# An antibody Fv against a bacterial Xcc1710-like protein

Our target is an Xcc1710-like domain-containing protein from bacteria.

Target sequence: MRFTLEGDANRYLITRYGPGWINVNEREFHQSLLVSPEKIIADWPPQSLADCTESHFAAIAVLEPEIVLLGTGTRQQFPHPRLLRPLISQGIGVETMDTAAACRTYNIVMLENRRVVAALMMIGA

Starting Fv: VH: QVQLQQSGPRLVRPSQTLSLTCAISGDSITNRSHVWSWIRQSPSRGLEWLGRTLYYASWLNDYAVSVKSRITVNPDTSRNQFTLQLNSVTPEDTALYYCARENVYPLENEGPLLDYWGQGTLVTVSS VL: QSALTQPASVSGSPGQSITISCTGTSSNLGSDSLINWYQQHPDKAPKVLLYENSKRASGVSSRFSGSKSGNTASLTISGLQAEDQADYHCSSDVYFLYWVFGGGTKLTVL

Here is the predicted structure of the unmutated complex.
């Protein structure tokens, strides 16, 4: 049997990544971004976890995800719990991981039809 | 050193359930960077990916369309292992079954590979 | 029928170079696809040779090389040796969601 995952023209899929770049539906991005099945926000301001503020996470809550996959760059880093308050207070789950893992996990979760946002900082910094 | 050790019956009757276990040493089944897969090999179909389980906050399973109605992959965190169950088997399910780890090498990698494989279990489905 | 097409067999003499092809579609072997190659000796599990189209796994001889162009990936073995006689499988991780494999190529060293 041959099964080909349809690149859903109505949904965003992370197609590749590398140091300093992430491809979404074969479009290349070079700075931190938010990816959901319906929307890309290509100008998410923090370049690293150290740059994050509570308001950066509040912006994610507007997309009403059930889960956020936070890709912290080359290695997993852990945000201070205060930063996550805007998400946790709304019952939104947050999972932190390195960005490569976040990219892979996003595609899997998205195909399970869960409301997911990947919040991605670039690898290689 | 990571090792995947398989166990389970080698003969299963038609219509019964095939059940195999893969025990993990040198790694954790809850490692978020790793995905745990079952693959089988037969002369007629070659290597065939069957399904996987992974942990990111909760357990997620994903199965090949060809077996999706009959397959379950179950993690067991207390024993650091995962199982394959394939229901309602027929002689066409006779194959060499492997468990494998999917991994992305840190710092250098753009995608995953199946880097560690179990020893293989030949399962025969016959009366 | 496999999702990736490989020749069923290839042969060569010791010291020669051989190439094994792997052909797919734009969705499973395209510009963003990453192809892995596995070597499998009789009665053994597959062993990673190459990943990400051309990178060698730890301990793999520089005699093994890989490339990808269009919808075709290639494994090249130079300086062929008797122990290279094995089955060779290509695979693709389709956008991190599922694995597809080629049908396998039996290499005979004459």
């Amino acid at each position: 049997m041959r099964f080909t995952l349809e690149g859903d023209a109505n949904r965003y899929l992370i197609t590749r990544y590398g140091p300093g770049w992430i491809n979404v539906n074969e479009r290349e991005f070079h700075q931190s971004l938010l990816v959901s099945p319906e929307k890309i926000i290509a100008d998410w301001p923090p370049q690293s976890l150290a740059d994050c503020t509570e308001s950066h996470f509040a912006a994610i809550a507007v997309l009403e995800p059930e889960i956020v996959l936070l890709g912290t760059g080359t290695r997993q880093q852990f945000p201070h719990p205060r930063l996550l308050r805007p998400l946790i207070s709304q019952g939104i789950g947050v999972e932190t991981m390195d960005t490569a893992a976040a990219c892979r996990t996003y595609n899997i979760v998205m195909l399970e039809n869960r409301r997911v946002v990947a919040a991605l900082m670039m690898i290689g910094a | 050193q990571v090792q995947l050790q398989q166990s389970g019956p080698r003969l299963v009757r038609p219509s019964q359930t095939l059940s195999l276990t893969c025990a993990i040493s040198g790694d954790s089944i809850t490692n978020r960077s790793h995905v745990w897969s079952w693959i089988r090999q037969s002369p007629s179909r070659g290597l065939e990916w069957l399904g996987r389980t992974l942990y990111y906050a909760s357990w997620l399973n994903d199965y090949a369309v060809s077996v999706k109605s009959r397959i379950t992959v179950n993690p067991d965190t207390s024993r650091n292992q995962f199982t394959l169950q394939l229901n309602s088997v027929t002689p066409e399910d006779t194959a060499l079954y492997y468990c494998a780890r999917e991994n992305v090498y840190p710092l250098e990698n753009e995608g995953p590979l199946l880097d560690y494989w179990g020893q293989g279990t030949l399962v025969t489905v016959s009366s | 029928q496999s999702a990736l097409t490989q020749p069923a067999s290839v042969s060569g003499s010791p010291g020669q170079s051989i190439t094994i092809s792997c052909t797919g579609t734009s969705s499973n072997l395209g510009s963003d696809s990453l192809i892995n190659w596995y070597q499998q000796h009789p009665d053994k599990a597959p062993k990673v040779l190459l990943y990400e189209n051309s990178k060698r796994a730890s301990g793999v001889s520089s005699r093994f090389s890989g490339s990808k162009s269009g919808n075709t990936a290639s494994l090249t073995i130079s300086g062929l040796q008797a122990e290279d006689q094995a089955d060779y499988h290509c695979s693709s991780d389709v956008y991190f969601l599922y694995w597809v494999f080629g049908g396998g190529t039996k290499l005979t060293v004459l």

Everything we say about binding is inferred from predicted structures, and none of it is measured.

## CDR-H1, CDR-H2 and CDR-L3

We begin with heavy S33Y + heavy R52V. Numbering runs sequentially along each chain, and residues without a heavy or light label belong to the target. Heavy Ser33 only grazes Asp98, while heavy Arg52 rests against Ile108. Predicted binding is about the same. The tyrosine hydrogen-bonds to Asp98, the valine finds no lasting partner, and the pose shifts, so a gain may be cancelling a loss. The starting Fv remains our template, the best design so far, on which each round builds.

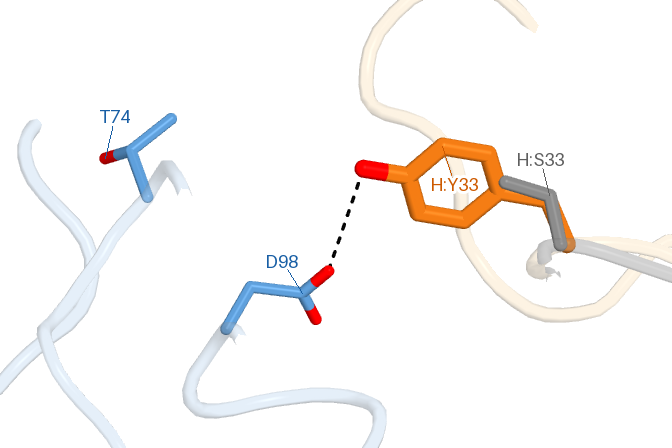
Heavy S33Y near Thr74 and Asp98, with the old binder laid onto the new pose, the old side chain gray, the new one orange and target residues blue. Here and below, any dashes link polar atoms that lie close in one sampled model; the text follows the consensus of the predictions, so the two can differ.

Next comes heavy L60Y + light F96L. Heavy Leu60 lies against Ile108 and Glu112, and light Phe96 against Tyr17 and Arg104. The pair is predicted to bind more weakly. No reliable pose emerges, so we have no new contacts to read and cannot say which substitution is responsible.

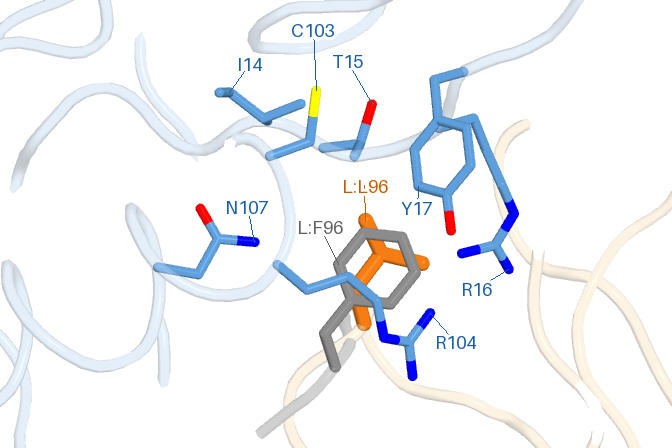
Light F96L among target residues Ile14 to Tyr17, Cys103, Arg104 and Asn107.

Now take heavy S33T + light Y98N. Both old residues are at the margins, heavy Ser33 brushing Asp98 and light Tyr98 brushing Thr4. The result is a large predicted loss, again without a trustworthy pose. Such faint contacts don't explain it, though the tyrosine may help hold its own loop in shape.

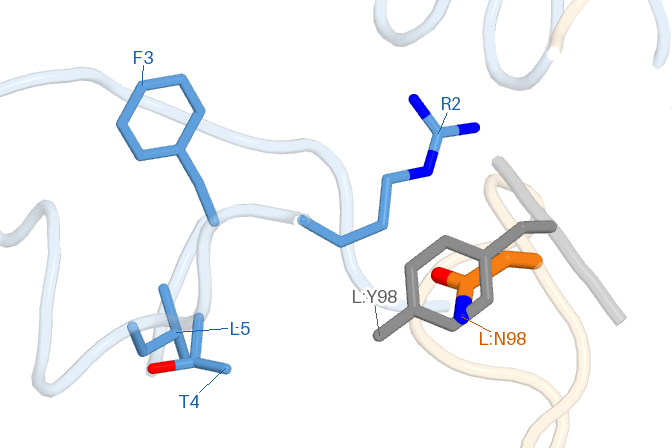
Light Y98N beside target residues Arg2 to Leu5.

## CDR-L1 and the heavy-chain loops

Still on the starting Fv, we try light S31K. This CDR-L1 serine makes a backbone hydrogen bond with Arg16. The variant comes out ahead in the prediction and becomes the template. The lysine hydrogen-bonds to the backbone of Glu26. Its reach probably helps, and its positive charge may ease the close approach of two acids, light Asp32 and target Glu26.

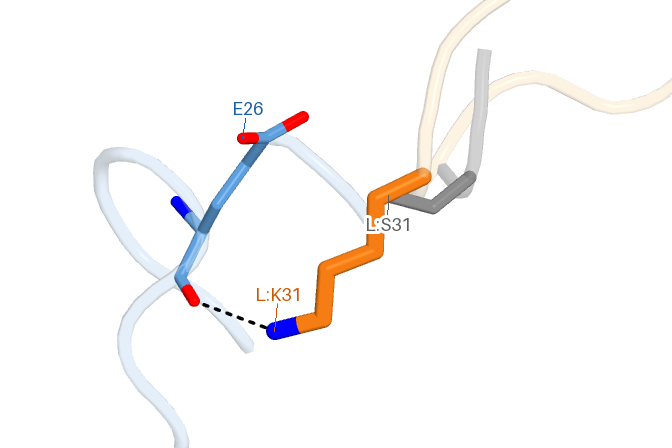
Light S31K beside target Glu26.

The next round is heavy Y56L + heavy L107T. In the current template, heavy Tyr56 in CDR-H2 leans on Met97, and heavy Leu107 in CDR-H3 just reaches Thr74. The prediction hardly moves, and we keep the template. The new leucine settles against Thr105, while the threonine has no regular contact. One modest packing interaction may simply be replacing another.

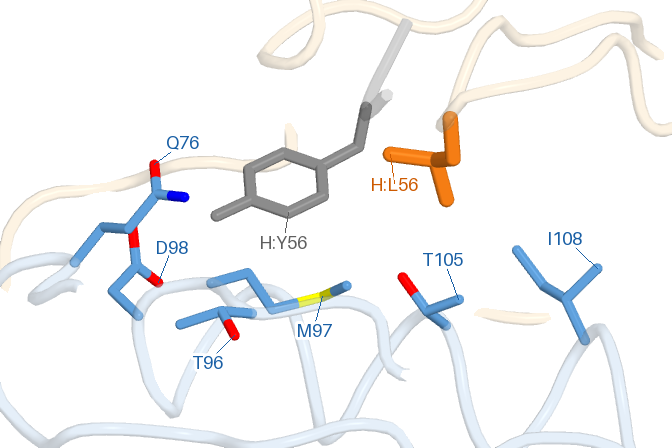
Heavy Y56L with target residues including Met97, Thr105 and Ile108.

What about heavy N109V? This CDR-H3 asparagine has no persistent contact with the target. The variant is expected to bind about as well as the template, which stays. Although heavy Tyr56 picks up Ala101, the valine itself remains unengaged, which probably explains why the swap matters so little.

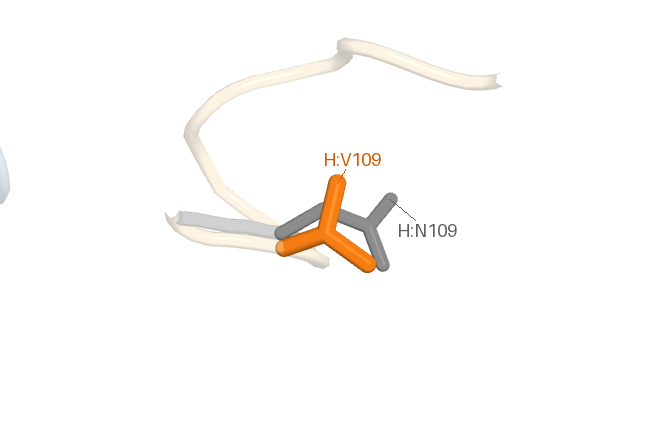
Heavy N109V, with no target residue near enough to draw.

Back in CDR-L1, we have light D32S + light L34K. Light Asp32 hydrogen-bonds to Thr15 and Asn23 and fits against Thr15, Arg16 and Glu26, while light Leu34 lies along Arg16. This is expected to be a much weaker binder, and we drop it. There is no dependable pose to inspect. Plausibly the serine loses the aspartate's hydrogen bonds, or the lysine repels Arg16, or both.

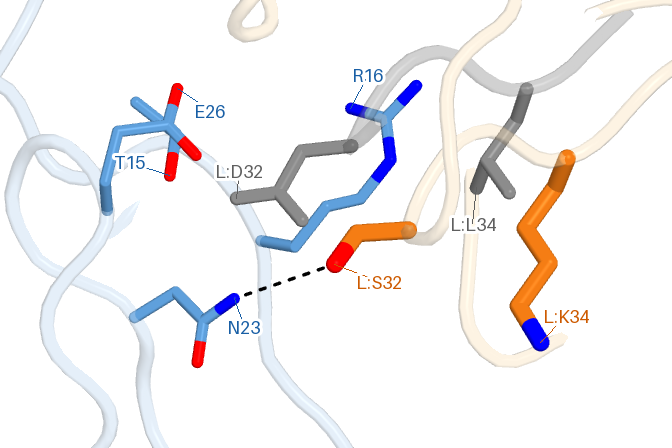
Light D32S + light L34K near Thr15, Arg16, Asn23 and Glu26.

Then we come to heavy Y105D, at a CDR-H3 tyrosine with no stable target partner. The substitution is predicted to improve binding, and we carry it forward. The aspartate has no stable partner either, so its own contacts don't explain the gain. Elsewhere, heavy Pro106 meets Ile123, light Lys31 closes on Glu26, light Phe96 reaches Thr15, and heavy Asp62 no longer sits near the like-charged Glu112. The effect may be indirect, through how the loop settles.

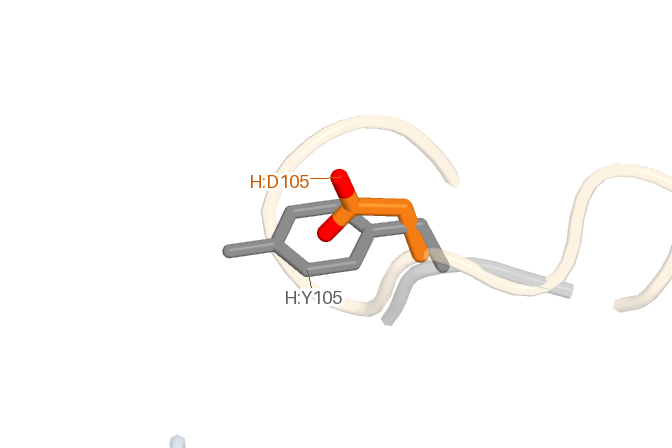
Heavy Y105D, with no target residue within drawing distance.

## The light chain around target Arg16

Consider light D32I. The aspartate still hydrogen-bonds to Thr15 and Asn23 and touches Arg16, but it also sits near the negative charge of Glu26. The variant comes out behind in the prediction. Isoleucine rests against Thr15 and Arg16 and makes a backbone hydrogen bond with Arg16, but its side chain cannot form the aspartate's hydrogen bonds. Heavy Glu110 also loses its salt bridge to Arg16. We can infer that the aspartate's polar contacts are worth more than relief from the nearby charge.

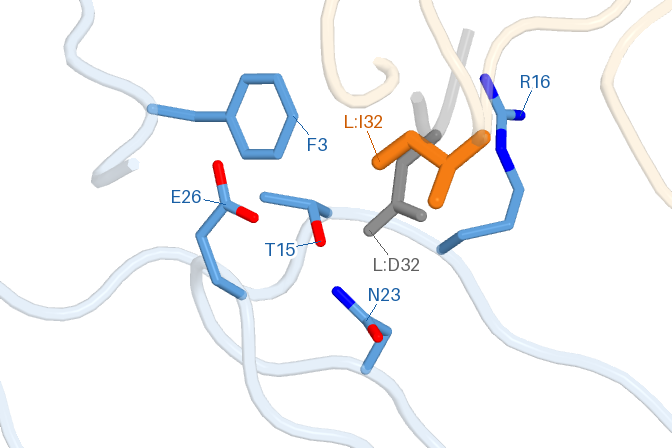
Light D32I with Phe3, Thr15, Arg16, Asn23 and Glu26.

We follow with light D32Q + light F96I. The aspartate has the contacts we just saw, and the phenylalanine spans Ile14, Thr15, Tyr17 and Arg104. Together they are predicted to impair binding severely. The pose shifts, and the glutamine touches Arg16 and Asn23 without reproducing the hydrogen bonds to Thr15 and Asn23. The isoleucine contacts Tyr17, Cys103 and Arg104 but leaves Ile14 and Thr15. Glutamine may be too long and isoleucine too compact, though we cannot separate their effects.

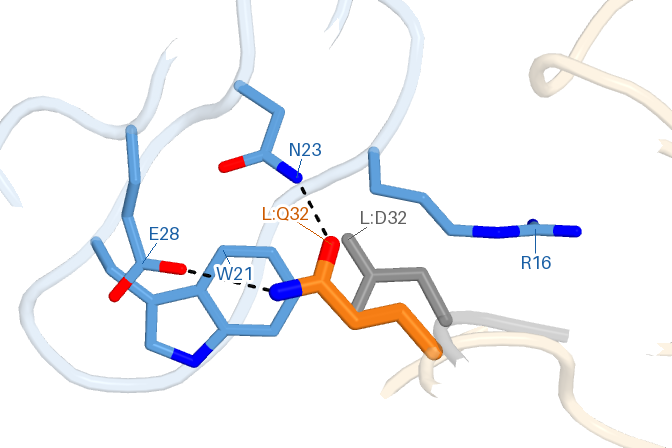
Light D32Q near Arg16, Trp21, Asn23 and Glu28, with the old binder laid onto the new pose.

Now light L34Y changes the leucine lying along Arg16. The prediction is essentially level, and the template stands. Tyrosine lies along Arg16 too, suggesting that either side chain offers a suitable surface. Some contacts vanish elsewhere, including the salt bridge from heavy Glu110 to Arg16, so losing that bridge is unlikely to explain the previous two rounds by itself.

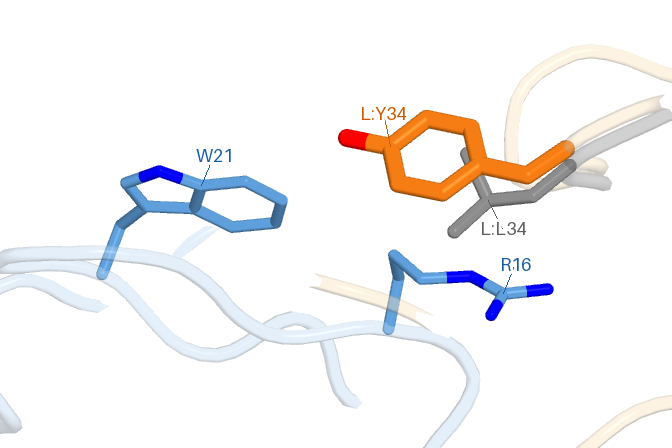
Light L34Y beside Arg16 and Trp21.

In CDR-L3, we try light F96N + light L97V. Light Phe96 covers Ile14, Thr15, Tyr17 and Arg104, and light Leu97 nestles among Phe3, Asn107, Ile108 and Leu111. The pair falls far behind in the prediction. The asparagine only skims Tyr17, Arg104 and Asn107, and the valine keeps just Asn107 and Leu111. Heavy Arg52 also comes close to the like-charged Arg104. Reduced hydrophobic packing is a likely cause, with each substitution's share unknown.

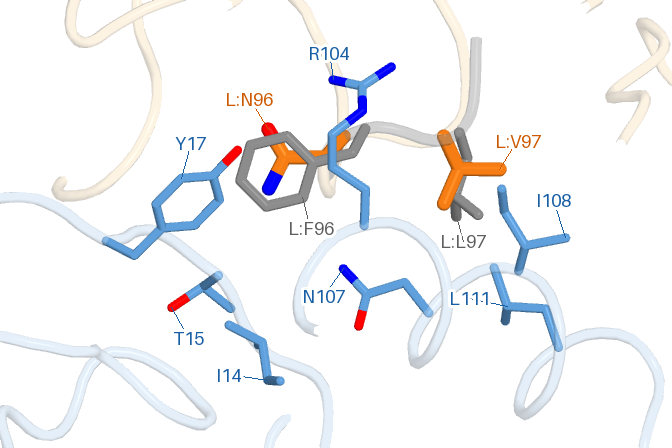
Light F96N + light L97V with target residues including Tyr17, Arg104, Ile108 and Leu111.

## The loops around target Arg104

We turn to heavy S33N + heavy V35D in CDR-H1. Neither old residue consistently touches the target in this template. The variant is predicted to bind much more tightly, and it becomes the new template. Yet the asparagine only brushes Arg75, and the aspartate only brushes Arg104. Farther away, heavy Glu110 trades its Arg16 salt bridge for a backbone hydrogen bond and meets Gly18, while light Asp32 gains a backbone hydrogen bond with Arg16. Polar and acidic groups may suit this arginine-rich surface, but such light contacts don't account for the size of the change, and neither substitution can claim it alone.

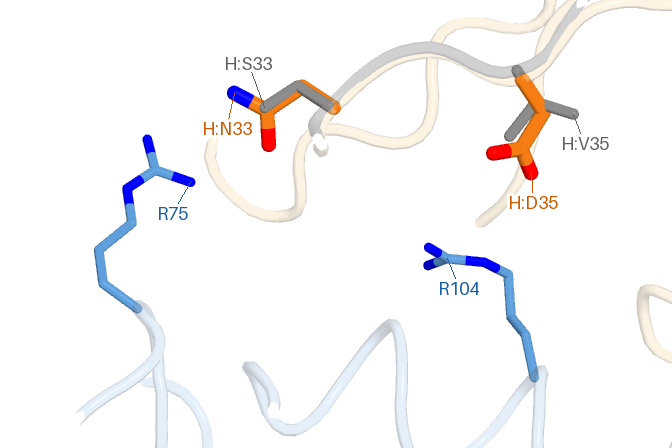
Heavy S33N + heavy V35D near Arg75 and Arg104.

Our next pair is light D32S + light F96W. Light Asp32 hydrogen-bonds with Thr15, Asn23 and now Arg16, and light Phe96 sits against Ile14, Arg16, Tyr17 and Arg104. We get a large predicted loss. In a shifted pose, the serine keeps the backbone bond with Arg16 and bonds to Glu26, but gives up Thr15 and Asn23. The tryptophan retains only Tyr17 and Arg104. New salt bridges form in CDR-H1 as CDR-H3 loses contacts. Either the shorter polar group or the bulkier ring could be unseating the Fv.

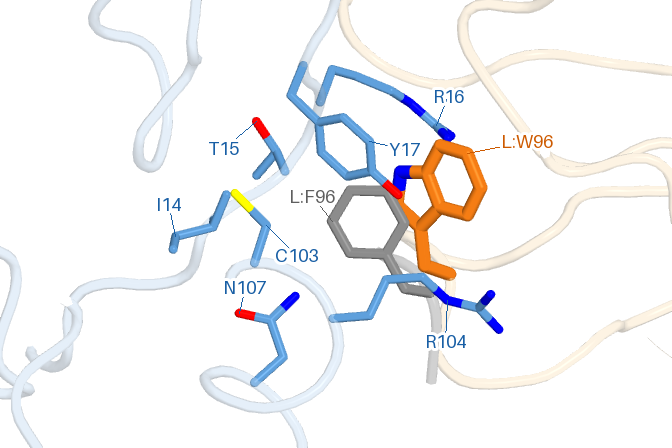
Light F96W among Ile14 to Tyr17, Cys103, Arg104 and Asn107.

Now consider heavy V104E, at a CDR-H3 valine that rests against target Arg104. The variant is expected to be a far weaker binder, so the template holds. The glutamate does form a salt bridge with Arg104 and a hydrogen bond to Tyr17, and heavy Asp35 bridges to Arg104 as well. But heavy Asp105 loses the salt bridge to Arg75 that it makes in this template, heavy Pro106 leaves Ile123, and heavy Leu107 leaves Arg75. The longer, charged side chain seems to win its contacts at the expense of the rest of the loop.

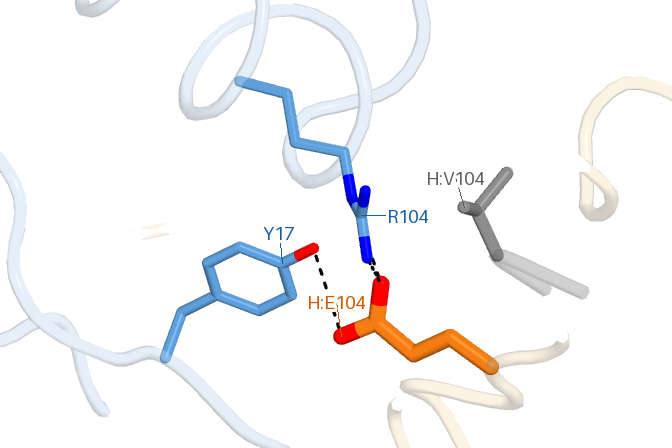
Heavy V104E beside target Tyr17 and Arg104.

## The whole interface

The best design overall carries heavy S33N + heavy V35D + heavy Y105D + light S31K, and it is predicted to bind far more tightly than the starting Fv.

Its sequence: VH: QVQLQQSGPRLVRPSQTLSLTCAISGDSITNRNHDWSWIRQSPSRGLEWLGRTLYYASWLNDYAVSVKSRITVNPDTSRNQFTLQLNSVTPEDTALYYCARENVDPLENEGPLLDYWGQGTLVTVSS VL: QSALTQPASVSGSPGQSITISCTGTSSNLGKDSLINWYQQHPDKAPKVLLYENSKRASGVSSRFSGSKSGNTASLTISGLQAEDQADYHCSSDVYFLYWVFGGGTKLTVL

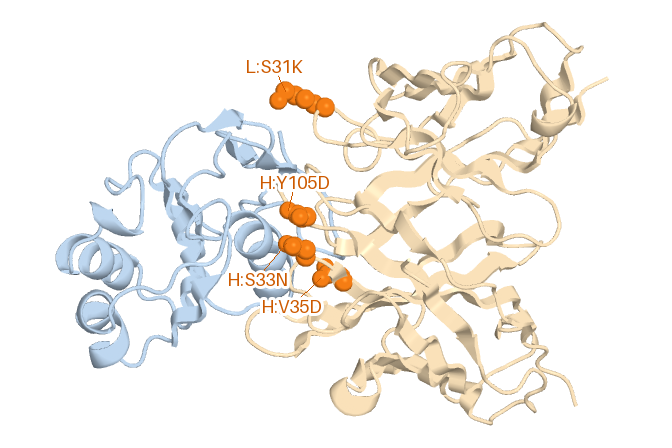
The final complex, with the target pale blue, the binder pale orange and side chains that differ from the start as orange spheres.

So what does this target want? Along its strands, the predictions favor aspartate at light 32 for hydrogen bonds to Thr15 and Asn23, lysine at light 31 beside Glu26, and leucine or tyrosine at light 34 against Arg16, which also pairs with light Asp93. In CDR-L3 they favor substantial hydrophobic side chains. Light Tyr95 covers Phe3, Leu5 and Leu13, light Phe96 spans Tyr17 and Arg104, and light Leu97 meets the helix at Ile108 and Leu111.

On the heavy side, they favor polar and acidic residues facing Arg75 and Arg104, namely heavy Asp105 and the pair heavy Asn33 and heavy Asp35. With these goes a compact valine at heavy 104, while heavy Pro106 and heavy Leu107 supply packing nearby.

The predictions argue against replacing light Asp32, and against shrinking or enlarging light Phe96, although that residue is never changed alone. They also disfavor glutamate at heavy 104, where a new salt bridge appears to be a poor trade for the fit of the surrounding loop.